Client: What is the target, and where does the binder sit?

Consultant: It is a 2Fe-2S iron-sulfur cluster-binding protein from Actinomycetes. An antibody Fv covers its cysteine-bearing loop and nearby strands. All structures and binding effects here are computed, not measured.

Client: These are the starting sequences.

Target: MGFGEVADGGFEVVLARSAHTVTVTPGESILDALEARGVDAPWMCRSGICGTCETAVIEGDPDHRDNVLSDAERAAGRSIMLCVSRSLSGRLVLDL

Antibody: VH: EVQLVESGGGLVQPGGSLRLSCAASGFTLSRHLMSWVRQAPGKGLEWVSVILVSGGTHYADSVKGRFTISRHNSKNTLYLQMNSLRAEDTAVYYCARQGSQLGVWGQGTTVTVSS VL: DIVMTQSPSFLSASVGDRVTITCRASQGIDYALAWYQQKPGKAPKLLIYAADNLQSGVPSRFSGSGSGTEFTLTISSLQPEDFATYYCQQLFDISGYTFGQGTKLEIK

Consultant: Numbering is sequential along each chain. HC and LC mark the antibody's heavy and light chains; unmarked residues are the target's. We compare each candidate with the template, the best design so far.

Client: Evaluate LC Asp30Glu: better binder, worse, or equivalent?

Consultant: Equivalent, as predicted. Both acids hydrogen-bond from CDR-L1 to target Ser47, so the extra length seems to add nothing. Asp stays.

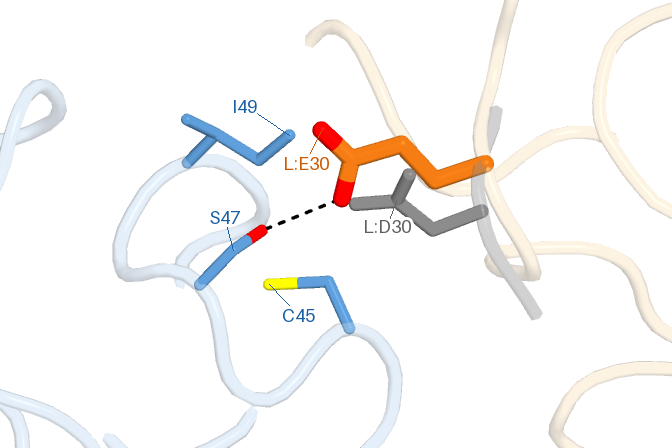
LC Asp30Glu near target Cys45, Ser47 and Ile49, with the old side chain gray, the new one orange and target residues blue. These views use one predicted model apiece and draw its polar contacts as dashes; the text counts only contacts that most of the models share.

Client: What's the effect of LC Phe92Asp on binding?

Consultant: Negative, by prediction. Either residue touches target Ile49 from CDR-L3, but a small charged group is probably a poorer partner for that hydrocarbon side chain than an aromatic ring. Phe stays.

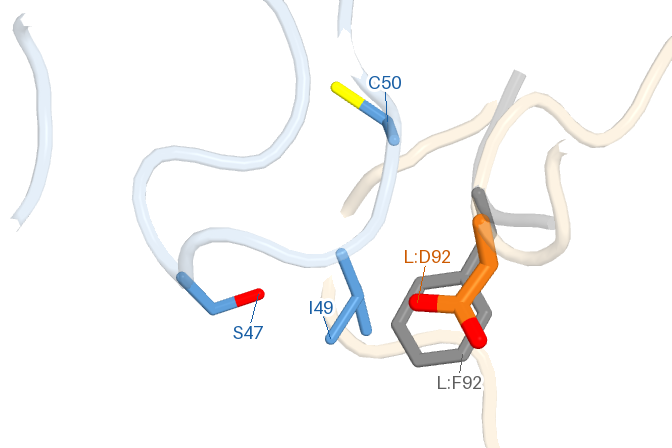
LC Phe92Asp near target Ser47, Ile49 and Cys50.

Client: Tag HC Ser54Thr: better, worse, or tie?

Consultant: Worse, in the model. In CDR-H2, serine hydrogen-bonds to target Glu54 and Glu73. Threonine keeps the Glu73 bond and the backbone bond to Glu54, but loses the side-chain bond to Glu54, while HC Leu102 leaves Pro42. The added methyl may fit awkwardly, and the template is unchanged.

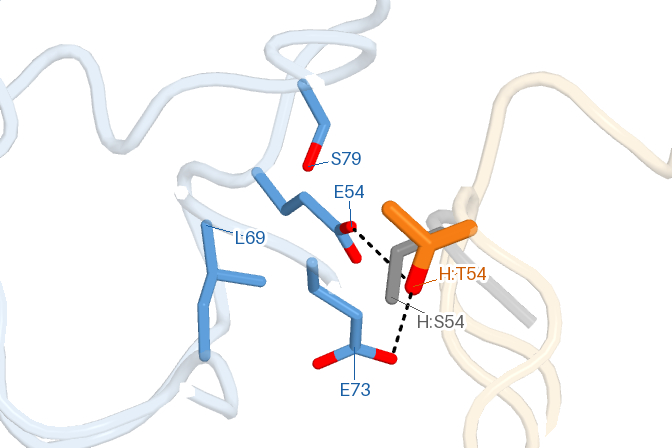
HC Ser54Thr near target Glu54, Leu69, Glu73 and Ser79.

Client: How does LC Tyr97Pro compare?

Consultant: It is predicted to be equivalent. The CDR-L3 tyrosine hydrogen-bonds to the target's Cys50 backbone, whereas proline makes no lasting contact. That bond appears dispensable, but without a gain we keep Tyr.

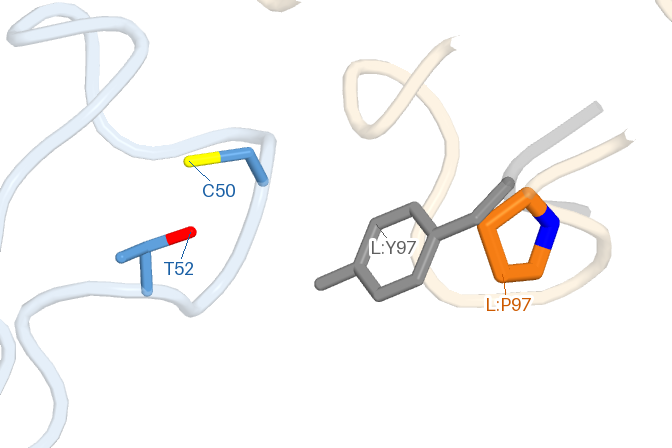
LC Tyr97Pro near target Cys50 and Thr52.

Client: What effect does HC Leu52Asp have?

Consultant: A strongly negative one, computationally. This CDR-H2 leucine only grazes target Glu54, Val68 and Leu69. With aspartate, no reliable binding arrangement emerges, so its contacts are unknown. Repulsion from Glu54 and nearby Glu73 is a plausible cause. We discard it.

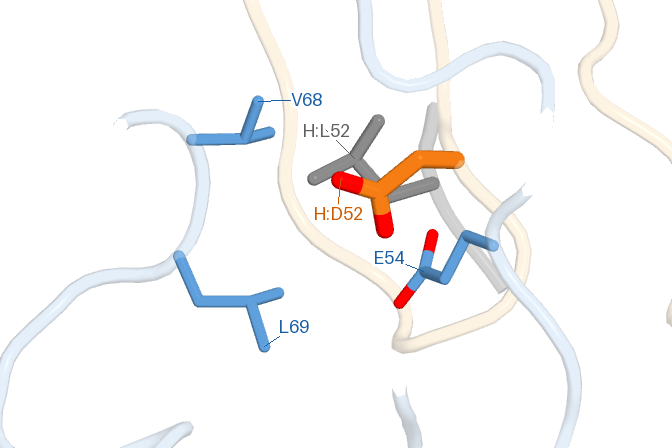
HC Leu52Asp, laid onto the earlier design's pose, near target Glu54, Val68 and Leu69.

Client: Which tag fits LC Ala50Phe?

Consultant: Far worse, by prediction. The CDR-L2 alanine rests against target Trp43 and Met44, and the phenylalanine version cannot be placed with confidence. There is probably no room for a ring, so Ala stays.

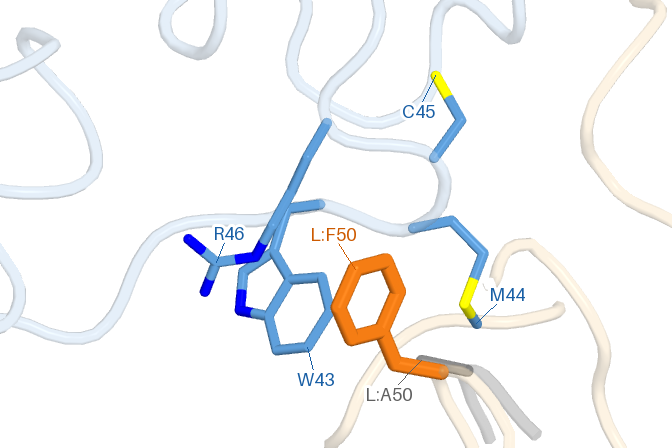
LC Ala50Phe near target Trp43, Met44, Cys45 and Arg46.

Client: Evaluate HC Leu52Arg.

Consultant: A better binder, as modelled. Where leucine hardly reached the target, arginine lies along Glu54 and Val68 and forms salt bridges with Glu54 and Glu73. HC Ser100 gains a backbone bond to Trp43, while HC Val53 and HC Ser54 lose theirs to Glu54. Pairing a long cation with the acidic patch apparently outweighs those losses. This becomes the template.

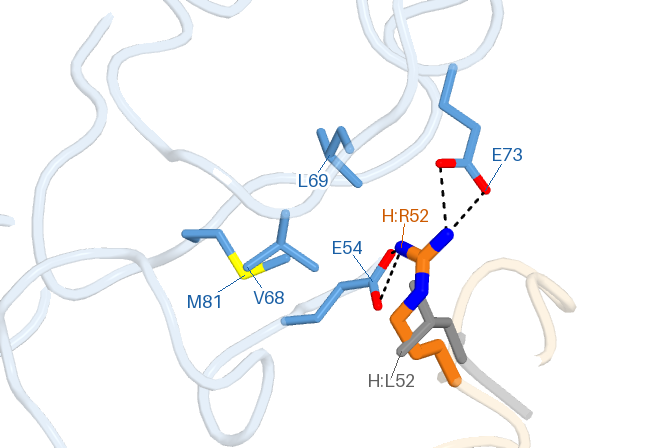
HC Leu52Arg near target Glu54, Val68, Leu69, Glu73 and Met81.

Client: And the effect of HC Arg52His?

Consultant: Strongly negative, the prediction says. Histidine touches and hydrogen-bonds to target Glu54, but the salt bridges and Val68 contact vanish. Shorter and mostly neutral, it presumably cannot serve both acids, even though the neighboring backbone bonds to Glu54 return. Arg stays.

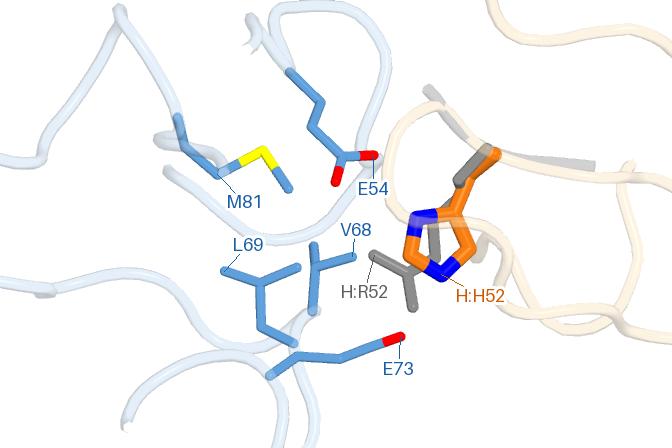
HC Arg52His near target Glu54, Val68, Leu69, Glu73 and Met81.

Client: Tag LC Phe92Asp on this template.

Consultant: Predicted worse here too. The contact with target Ile49 persists, and HC Leu33 gains one with Thr52. Touching Ile49 seems insufficient without a nonpolar surface to offer it, so we keep Phe.

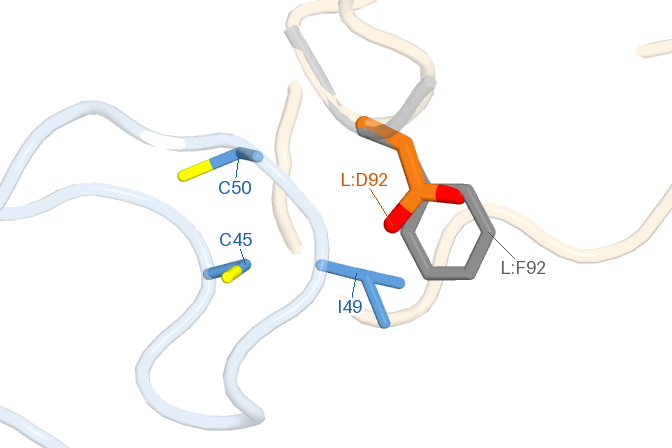
LC Phe92Asp near target Cys45, Ile49 and Cys50.

Client: Is HC Gly56Leu better, worse, or equivalent?

Consultant: A worse binder, by computation. The CDR-H2 glycine only brushes target Glu73. Leucine presses against it, but HC Ser54 loses its hydrogen bonds to Glu54 and Glu73, and HC Arg52 leaves Val68. Greasy bulk beside an acid may unsettle the loop. Gly stays.

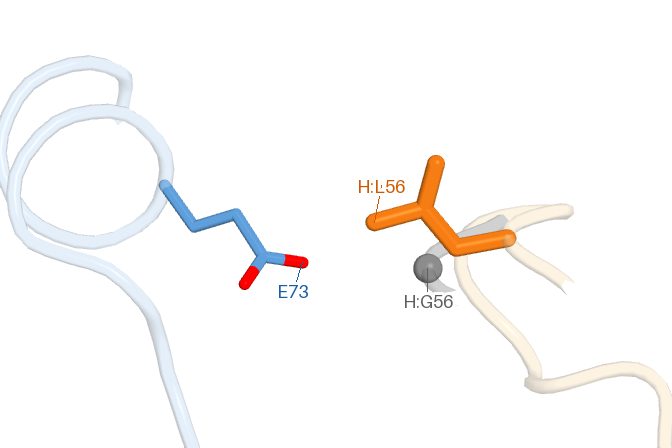
HC Gly56Leu near target Glu73.

Client: What does HC Ser54Gly do to binding?

Consultant: The predicted effect is positive. Serine's hydrogen bonds to target Glu54 and Glu73 give way to a backbone bond to Glu54. Contacts alone don't explain the gain. Considering the threonine result, this position may reward smallness and flexibility more than a hydroxyl. This is the new template.

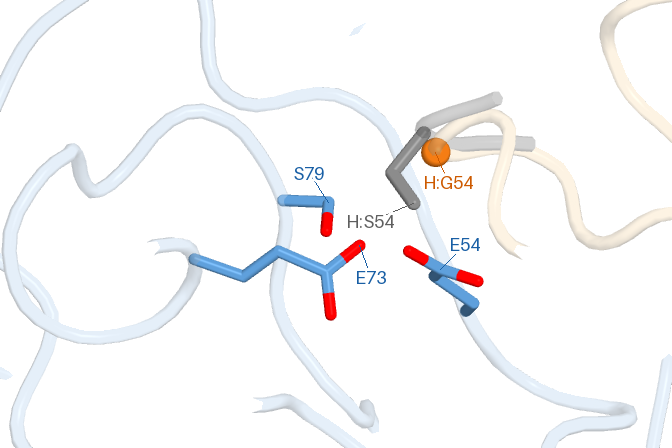
HC Ser54Gly near target Glu54, Glu73 and Ser79.

Client: Your tag for HC Ser100His?

Consultant: A predicted tie. The CDR-H3 serine touches target Trp43 and bonds to it backbone to backbone. Histidine keeps that, adds hydrogen bonds to Asp40 and the Trp43 backbone, and touches Pro42, which HC Leu102 releases. The gains and loss may cancel. Ser stays.

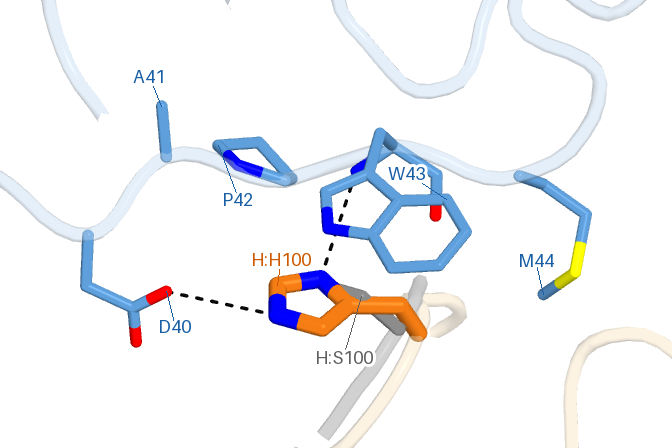
HC Ser100His near target Asp40, Ala41, Pro42, Trp43 and Met44.

Client: Evaluate HC Arg31Pro.

Consultant: A far worse binder, in the model. The CDR-H1 arginine forms a salt bridge with target Asp95, despite lying against like-charged Arg17. Proline keeps only the Arg17 contact, and HC Leu33 leaves Gly51. New hydrogen bonds from HC Thr28 and HC Ser30 to Arg17 don't compensate. The lost bridge probably matters, though proline may also distort the loop. Arg stays.

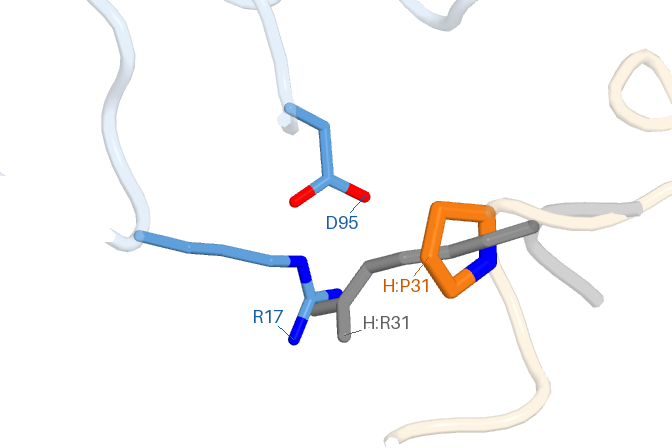
HC Arg31Pro near target Arg17 and Asp95.

Client: What's the effect of HC Arg52Thr?

Consultant: Strongly negative, as computed. Arginine's salt bridges to target Glu54 and Glu73 disappear, and threonine scarcely reaches Glu54. It seems to lack both the length and the charge, so we drop it.

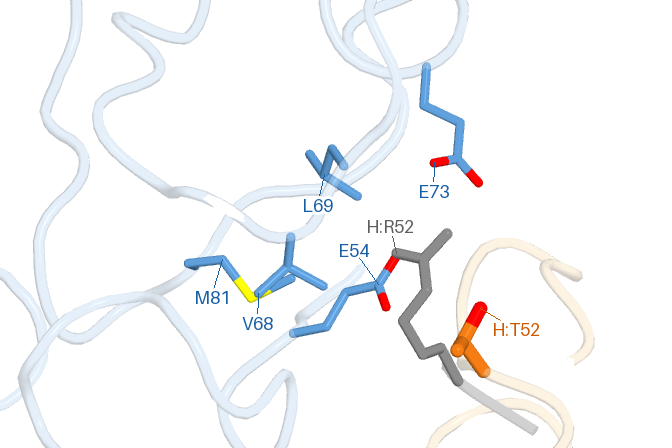
HC Arg52Thr near target Glu54, Val68, Leu69, Glu73 and Met81.

Client: Tag HC Arg52Leu, which restores the starting residue.

Consultant: Far worse, by prediction. Leucine merely skims target Glu54, Val68, Leu69 and Glu73, with no salt bridges. Neighbors find new backbone bonds, but CDR-H3 loses contacts with Asp40, Pro42 and Trp43. Arginine appears to remain important alongside HC Gly54, and it stays.

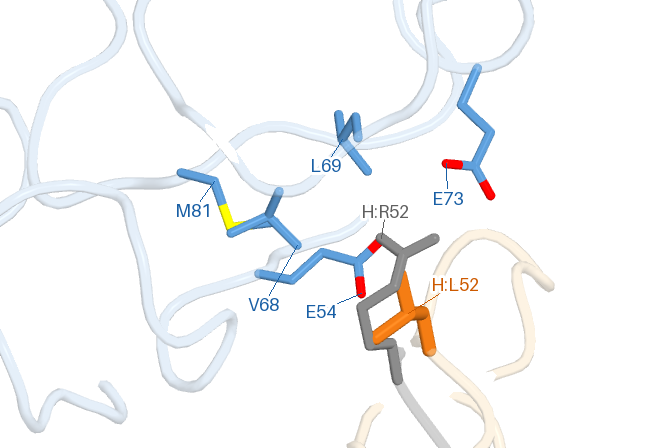
HC Arg52Leu near target Glu54, Val68, Leu69, Glu73 and Met81.

Client: How do you rate LC Asp93Ile?

Consultant: As a better binder, on prediction. The CDR-L3 aspartate has no lasting target contact. Isoleucine nestles against Cys50 and Val68 and bonds backbone to backbone with Ile49. HC Gln98 also gains contacts with Met44 and Thr52, although HC Gln101 loses its bond to Asp40. A nonpolar side chain likely suits this hydrophobic patch better than an acid. We carry it forward.

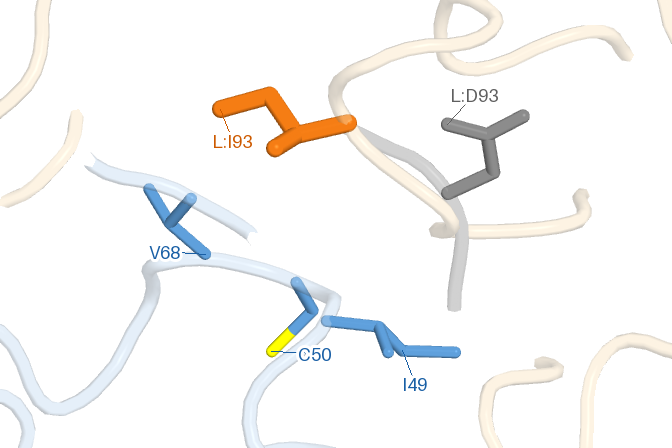
LC Asp93Ile near target Ile49, Cys50 and Val68.

Client: Which design is best overall?

Consultant: The one combining HC Leu52Arg, HC Ser54Gly and LC Asp93Ile. It is predicted to bind far better than the start, with a confidently modelled interface.

Final antibody: VH: EVQLVESGGGLVQPGGSLRLSCAASGFTLSRHLMSWVRQAPGKGLEWVSVIRVGGGTHYADSVKGRFTISRHNSKNTLYLQMNSLRAEDTAVYYCARQGSQLGVWGQGTTVTVSS VL: DIVMTQSPSFLSASVGDRVTITCRASQGIDYALAWYQQKPGKAPKLLIYAADNLQSGVPSRFSGSGSGTEFTLTISSLQPEDFATYYCQQLFIISGYTFGQGTKLEIK

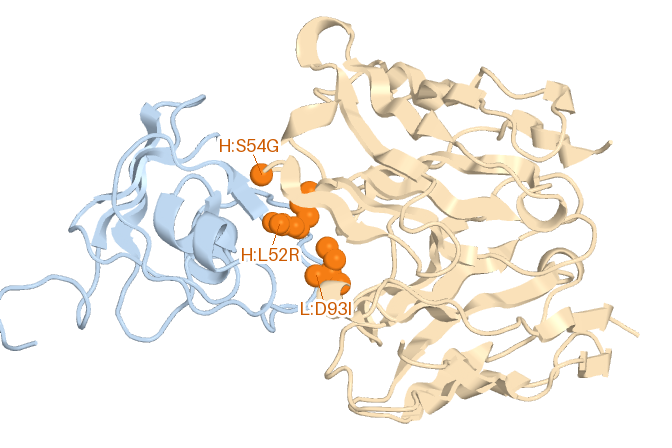
The whole final complex, with the target pale blue, the binder pale orange and side chains that differ from the start as orange spheres.

Client: So what does this target want from a binder?

Consultant: The predictions favor arginine facing its acids: HC Arg52 for Glu54 and Glu73, and HC Arg31 for Asp95. They favor nonpolar side chains at LC 92 and LC 93, against Ile49, Cys50 and Val68. Small residues do best at HC 54 and HC 56 beside the acidic patch, and at LC 50 against Trp43. The replacements at LC 30, LC 97 and HC 100 make little predicted difference.

The modelled results argue against shorter, neutral or acidic residues at HC 52, proline at HC 31, aspartate at LC 92 or LC 93, and added bulk at those small positions.